The target was a hypervirulence associated protein TUDOR domain-containing protein from Mucoromycota, possibly a single domain of it, and the binder was a 114-residue nanobody.

Target sequence: MPVGKNDIKLGDRVEYHPIGGAPQLSTGVVEEILTETRAAGDTGVIVQASEEEPRIVIKNDNTGKASAYKLTNIEKKL

Starting nanobody: QVQLVESGGGLVQVGGSLRLSCVVSGSDFEYYDVGWYRQAPGKRREMVADITSFGRTEYAGSVKGRFTISRDNAKKTSYLQMNNVKPEDTGVYYCRLEGYENYWGQGTQVTVSS

Structure prediction before any mutation:
Amino acid sequence: MPVGKNDIKLGDRVEYHPIGGAPQLSTGVVEEILTETRAAGDTGVIVQASEEEPRIVIKNDNTGKASAYKLTNIEKKL
Amino acid sequence: QVQLVESGGGLVQVGGSLRLSCVVSGSDFEYYDVGWYRQAPGKRREMVADITSFGRTEYAGSVKGRFTISRDNAKKTSYLQMNNVKPEDTGVYYCRLEGYENYWGQGTQVTVSS
């Protein structure tokens, strides 16, 4: 079952693809869920988001860096 | 080492068109989602358009219907076609490979004049 926008909450641990088309997986913690366009992640860049296409800020467990990702990057909740 | 080089920026009149290119080396380009961002002086860098590794596109509301993002995996290149440009489109345009490393280009200046 694909991960839907209502499956993800702040503080959830997730397994995800940092590189969207690559098989490599990483893990992290959901820090923000953006449903409107605003600044996101450690870079603070403005990212496009909407209720239909949210952005999920994930803090990587290994690097400690937080970046915004699409739901399609998320493999599953842990 | 991954390098991204933007080109095609310059001076363009309001209502005109401009095509930006982003050539990528040192990576498996085809696996990455590609984003185009812009930054006006004193503002945060903001997303303009995004194209996934499998070709799905997304746009900021301010450019929807005017800009088109595309990619050519054989040439390891992404394009941003800018049509009907407005003064608020002025800024430095950056391409990005989206992943856990923030690979950014050096930027190309677009200036919209009346």

The site on the target included a loop from P18 to P23, a strand from G44 to V47, and the charged residues E53, R55 and K70. The nanobody's CDR loops met the target loop and the charges, while its framework lay along the strand. Numbering runs sequentially along each chain, with no antibody scheme.

All structures and outcomes here were computed, and none was measured in an assay. Each trial mutated the incumbent, meaning the best nanobody so far, and was compared with it.

## Trial 1: R96->K + N102->S

In CDR3, R96 grazed the target's S67, and N102 grazed its T43 and S67. With R96->K + N102->S, the target was predicted to be held far more weakly, and the starting design remained the incumbent. The variant had no reliable pose. Such light contacts did not explain the loss, and neither mutation could be blamed alone.

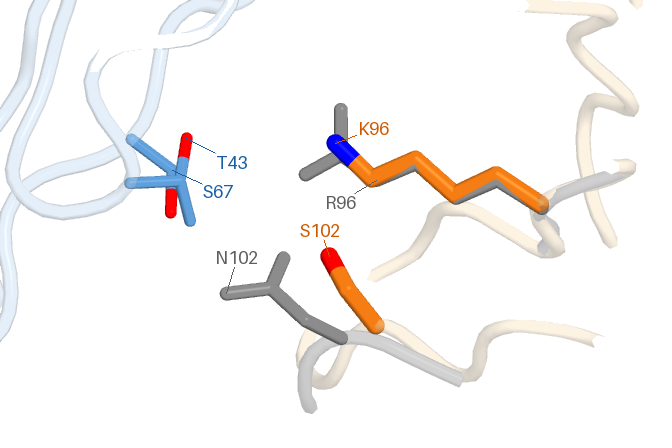
R96->K + N102->S laid onto the earlier pose near target T43 and S67, with old side chains gray, new ones orange and target residues blue. Each close-up shows one of several predicted models, with close polar atoms joined by dashes; the text goes by what most predictions agree on, which may be fewer bonds.

## Trial 2: D33->G + S53->N

D33 in CDR1 formed a salt bridge with the target's K70, and S53 in CDR2 brushed its G20 and G21. D33->G + S53->N appeared to compromise predicted binding severely and was discarded. No dependable pose emerged. Glycine cannot pair with lysine and also loosens the backbone, making it the likelier culprit, although it was not tested alone.

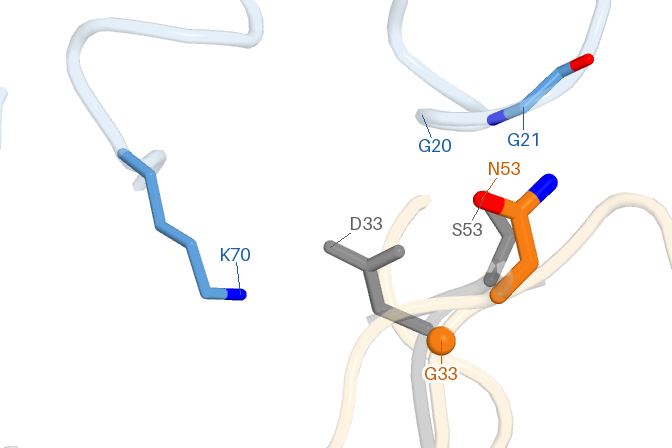
D33->G + S53->N laid onto the earlier pose near target G20, G21 and K70.

## Trial 3: E58->D

E58 in CDR2 paired with the target's R55 while lying near the like-charged target E53. With E58->D, predicted binding held steady, so the incumbent stayed. The shorter acid kept both relationships. Elsewhere, the binder's E98 lost its salt bridge to target K70, suggesting that this bridge was dispensable.

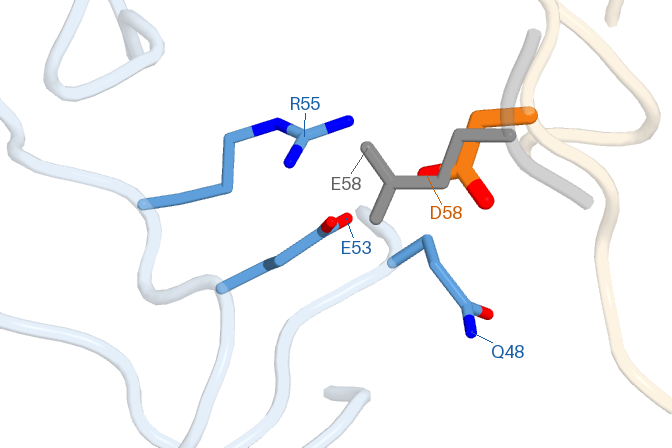
E58->D near target Q48, E53 and R55.

## Trial 4: D28->S + E30->A

Neither of these CDR1 acids made lasting contact with the target. According to the model, D28->S + E30->A likely had little effect on binding, and it was not kept. The replacements also stayed clear of the target, so removing two charges here apparently mattered little.

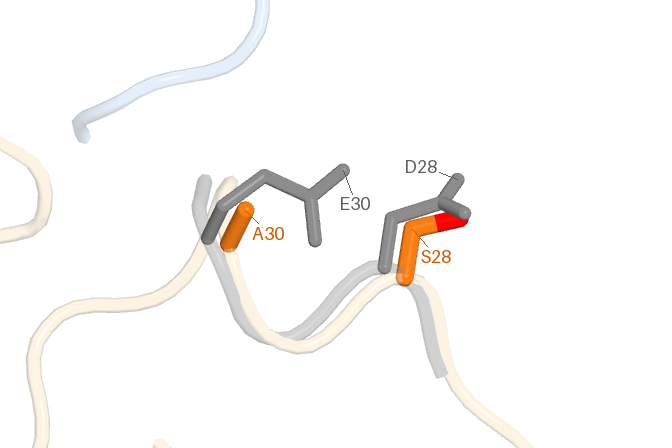
D28->S + E30->A, with no target residue close enough to draw.

## Trial 5: Y32->L

Y32 in CDR1 packed against the target's I19. Of the incumbent and the Y32->L variant, the better predicted binder was the incumbent, by a wide margin. The variant could not be placed with confidence. Leucine is hydrophobic but branched and shorter, so this spot probably needed tyrosine's shape as well as a nonpolar surface.

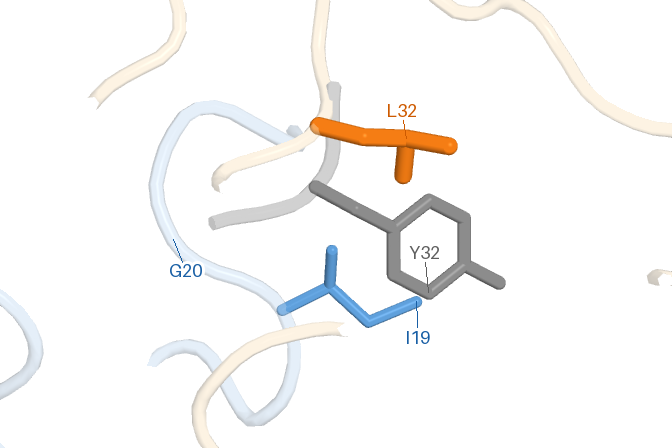
Y32->L near target I19 and G20.

## Trial 6: S53->W + G99->S

S53 brushed the target's G20 and G21, while G99 in CDR3 brushed its P18, I19 and Y69. The prediction placed S53->W + G99->S above the incumbent, and both mutations were carried forward.

W53 packed on target G20 and G21 and hydrogen-bonded to the G20 backbone. S99 only grazed target P18 and I19, and the binder's E98 lost its bridge to target K70. Glycines leave their backbone exposed to a flat ring, so tryptophan plausibly supplied the gain, though the pair was not separated.

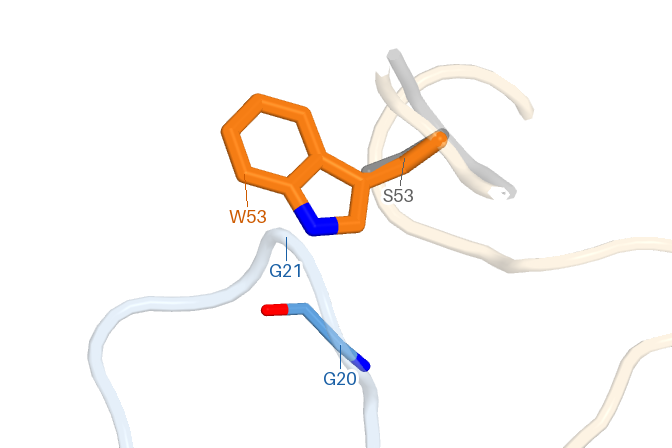
S53->W near target G20 and G21.

## Trial 7: Y100->D

Y100 in CDR3 rested against the target's P18. With Y100->D, the target was expected to be held more tightly, and this variant became the incumbent. D100 still packed on P18 and gained no salt bridge, so the contacts left the improvement unexplained. The bulky ring may simply have fitted poorly.

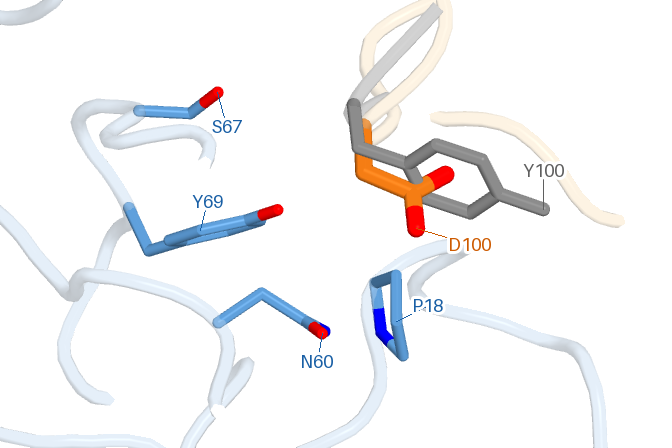
Y100->D near target P18, N60, S67 and Y69.

## Trial 8: E58->S

In this incumbent, E58 packed on the target's Q48 and paired with its R55. E58->S appeared neutral in the prediction and was not adopted. Serine only skimmed target Q48, E53 and R55. The lost salt bridge may have been worth little because any acid here also sat near the target's negative E53.

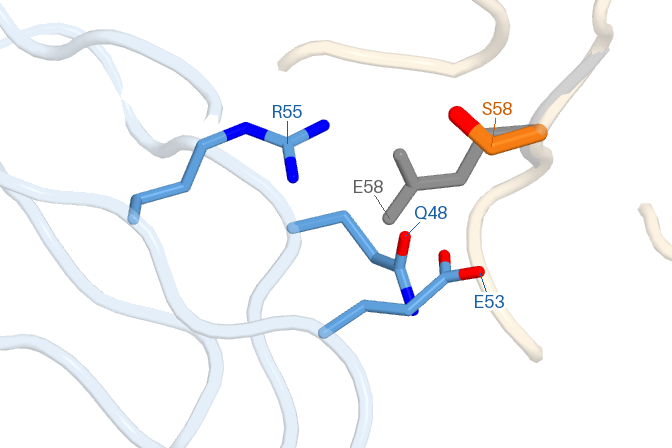
E58->S near target Q48, E53 and R55.

## Trial 9: Y59->H + D100->G

Y59 in CDR2 lightly touched the target's Q48, and D100 packed on its P18. Modelled binding of Y59->H + D100->G stayed about level, leaving the incumbent in place. H59 kept the light touch, while G100 only brushed target P18, K65 and Y69. Unless the mutations offset each other, the earlier gain at position 100 owed more to removing tyrosine than to adding charge.

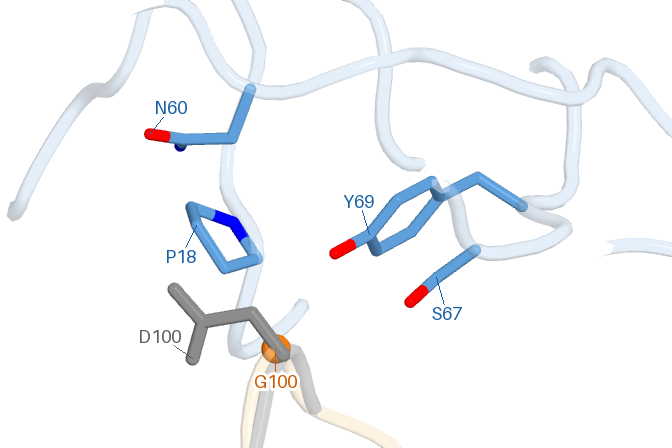
D100->G near target P18, N60, S67 and Y69.

## Trial 10: Y32->E

Y32 still lay against the target's I19. The model indicated that Y32->E likely diminished binding greatly, and it was rejected. Glutamate hardly reached I19, and the binder's D33 lost its bridge to target K70. A new salt bridge from binder D50 to target R55 and a hydrogen bond from binder D100 to target N60 did not compensate. Replacing a ring with a charge beside a hydrophobic residue probably unsettled the interface.

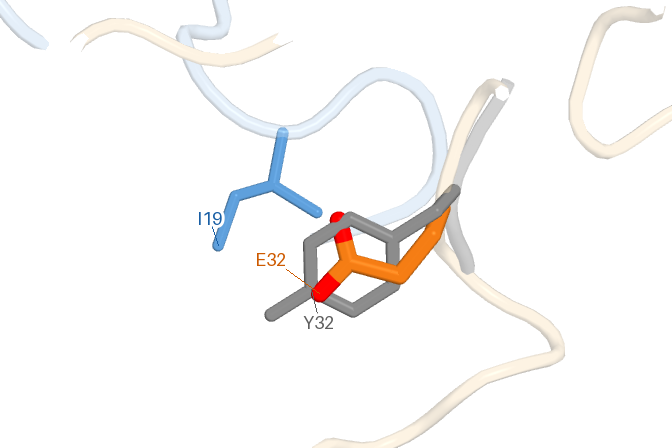
Y32->E near target I19.

## Trial 11: W53->T + Y59->L

W53 covered the target's G20 and G21 and hydrogen-bonded to the G20 backbone, while Y59 grazed target Q48. Between the incumbent and W53->T + Y59->L, the prediction favored the incumbent, which was retained. T53 merely brushed target G21, L59 still grazed Q48, and the binder's T52 stopped packing on target K70. Losing the tryptophan's contacts was the likeliest cause, though Y59->L could have contributed.

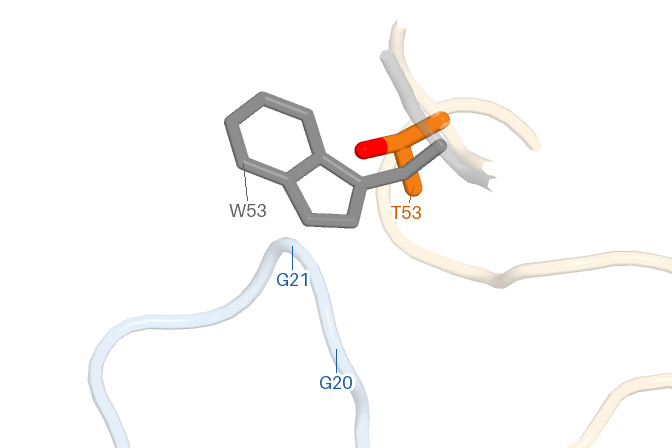
W53->T near target G20 and G21.

## Trial 12: D100->E

D100 sat against the target's P18. The calculation placed D100->E about level with the incumbent, so aspartate stayed. The longer glutamate packed on and hydrogen-bonded to target N60 instead. Exchanging partners without a clear effect suggested that no single contact from this position was decisive.

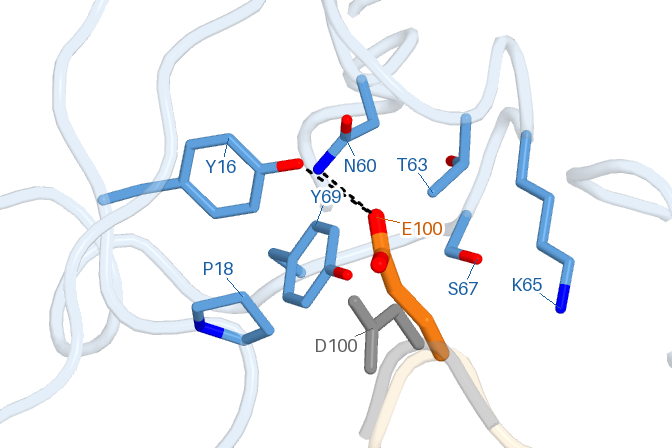
D100->E near target Y16, P18, N60, T63, K65, S67 and Y69.

## Trial 13: Y31->Q + T52->S

Y31 in CDR1 packed on the target's G21 and A22 and made a backbone-to-backbone hydrogen bond with G21. T52 in CDR2 packed on target K70. With Y31->Q + T52->S, a tighter hold on the target was predicted, and both mutations entered the incumbent.

Q31 preserved the packing and the hydrogen bond, which needs no particular side chain, while S52 only grazed K70. The contacts did not account for the gain, and neither mutation could be credited alone.

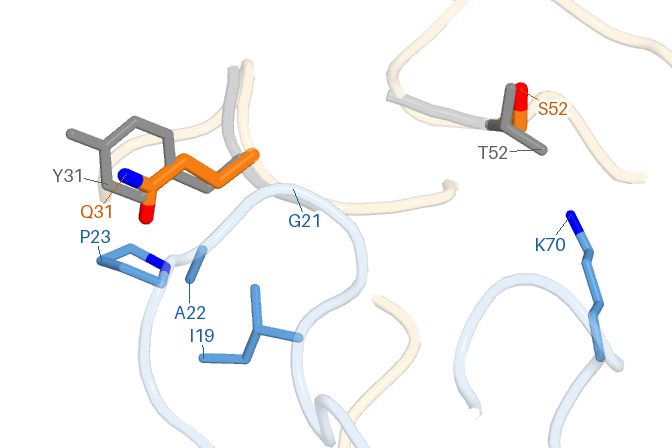
Y31->Q + T52->S near target I19, G21, A22, P23 and K70.

## Trial 14: D28->S + E101->Q

D28 had no stable target contact, and E101 in CDR3 just reached the target's K65. D28->S + E101->Q appeared to leave predicted binding about the same and was set aside. Neither new residue held a contact, suggesting that E101 and target K65 had not formed a useful charge pair.

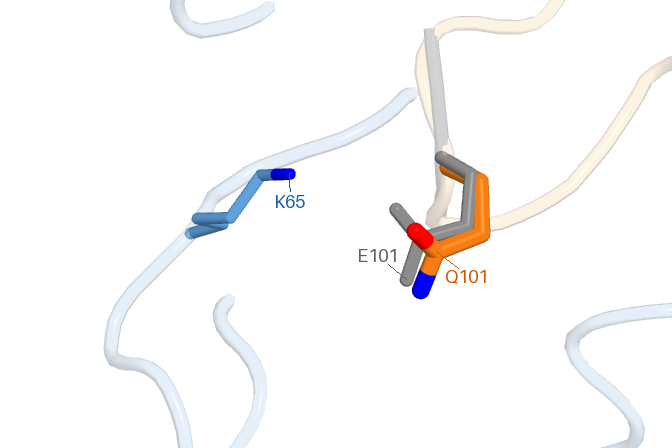
E101->Q near target K65.

## Trial 15: E101->Q

This trial changed only E101, with its faint contact to the target's K65. Computed binding again held steady, and the incumbent stood. Q101 had no persistent partner, supporting the inference that the charge was unnecessary and that D28->S had masked nothing.

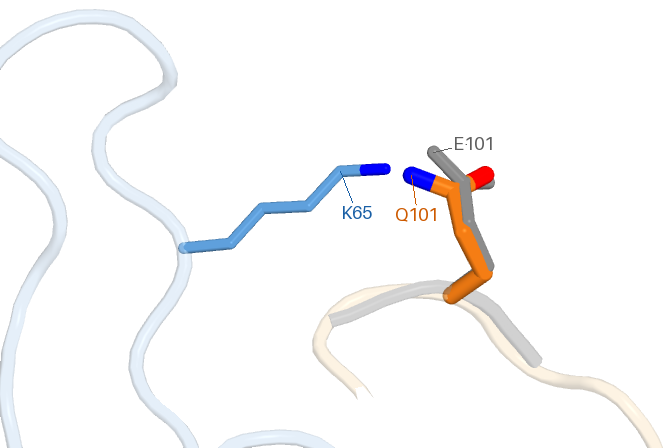
E101->Q near target K65.

## Trial 16: Y32->N

Y32 was again the residue packed against the target's I19. By the model's account, Y32->N likely weakened binding, and it was dropped. Asparagine scarcely touched I19, although the binder's D100 gained a hydrogen bond involving backbone with target Y69. A small amide presumably could not replace the ring's broad packing surface.

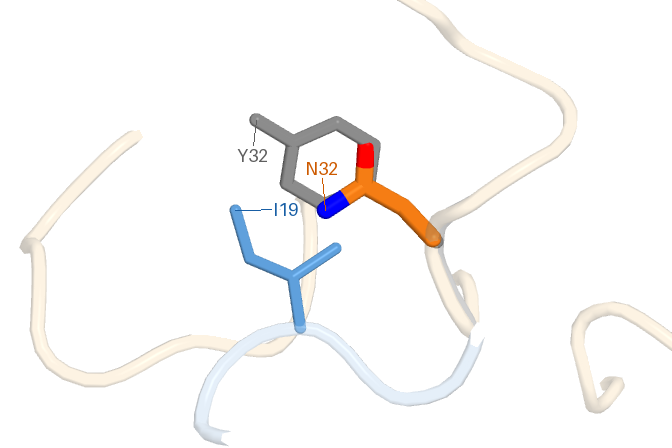
Y32->N near target I19.

## Trial 17: Y32->H + E98->V

Y32 packed on the target's I19, while E98 in CDR3 by then only brushed its P18 and I19. Of the incumbent and Y32->H + E98->V, the incumbent was the better predicted binder and was kept. H32 still packed on I19, and V98 packed on target Y69, so the contacts did not explain the decline. Histidine's smaller, more polar ring may have been a poor substitute, but valine could also have been responsible.

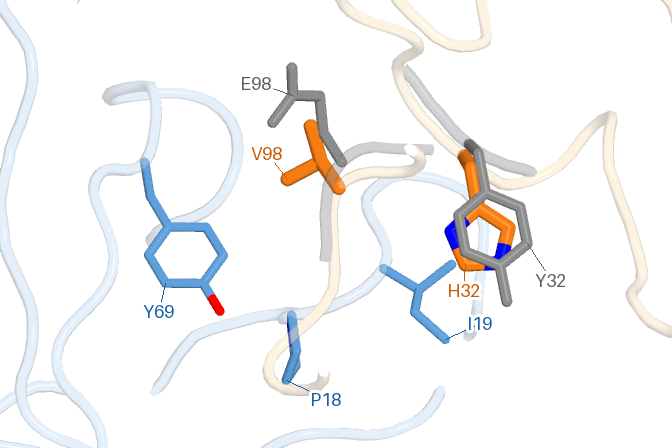
Y32->H + E98->V near target P18, I19 and Y69.

## Trial 18: F54->R

F54 in CDR2 made glancing contact with the target's T72. The prediction put F54->R roughly level with the incumbent, which went unchanged. Arginine found no steady partner. Tolerance of so different a side chain suggested that this position lay at the edge of the site.

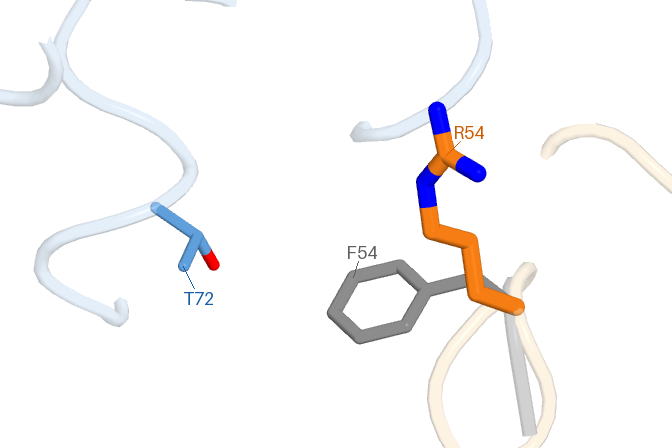
F54->R near target T72.

## Trial 19: V34->I

V34 in CDR1 had no lasting contact with the target. With V34->I, the target was expected to be held about equally tightly, and the mutation was not taken up. Isoleucine also stayed off the target, and its extra methylene was apparently accommodated within the nanobody.

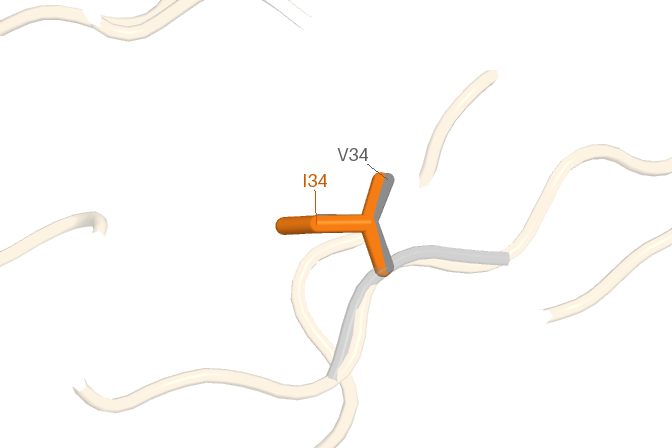
V34->I, with no target residue close enough to draw.

## What the predictions favor

The best design overall came from trial 13 and carried Y31->Q + T52->S + S53->W + G99->S + Y100->D. It was predicted to bind far better than the start, with a confidently modelled interface.

Final nanobody: QVQLVESGGGLVQVGGSLRLSCVVSGSDFEQYDVGWYRQAPGKRREMVADISWFGRTEYAGSVKGRFTISRDNAKKTSYLQMNNVKPEDTGVYYCRLESDENYWGQGTQVTVSS

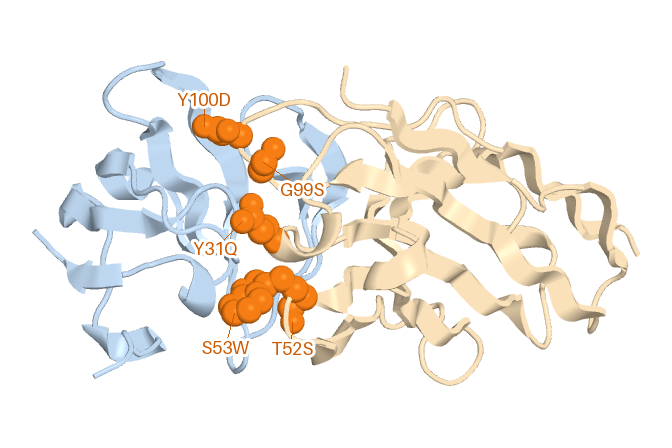
The final complex, with the target pale blue, the binder pale orange and side chains that differ from the start as orange spheres.

The predictions favored close cover of the target's P18 to A22 loop. That meant tyrosine at binder position 32 against target I19, tryptophan at 53 over target G20 and G21, and the backbone of 31 bonded to target G21. At binder position 100, aspartate was preferred to tyrosine, and glutamate or glycine appeared to serve about as well.

In the final model, binder acids D33 and D50 paired with target K70, and binder R56 with target E53. Framework residues Y37, R44 to M47 and W104 packed along the target's V45 to Q48, with backbone hydrogen bonds to I46. Of these positions only 33 was mutated, so the case for keeping the others rested on structure alone. Binder positions 28, 30, 34, 54, 58 and 101 tolerated the substitutions tried.

Above all, the predictions argued against replacing the binder's Y32. Less directly, because these mutations came in pairs, they argued against shrinking W53, removing the acid at 33, or altering R96 and N102 together.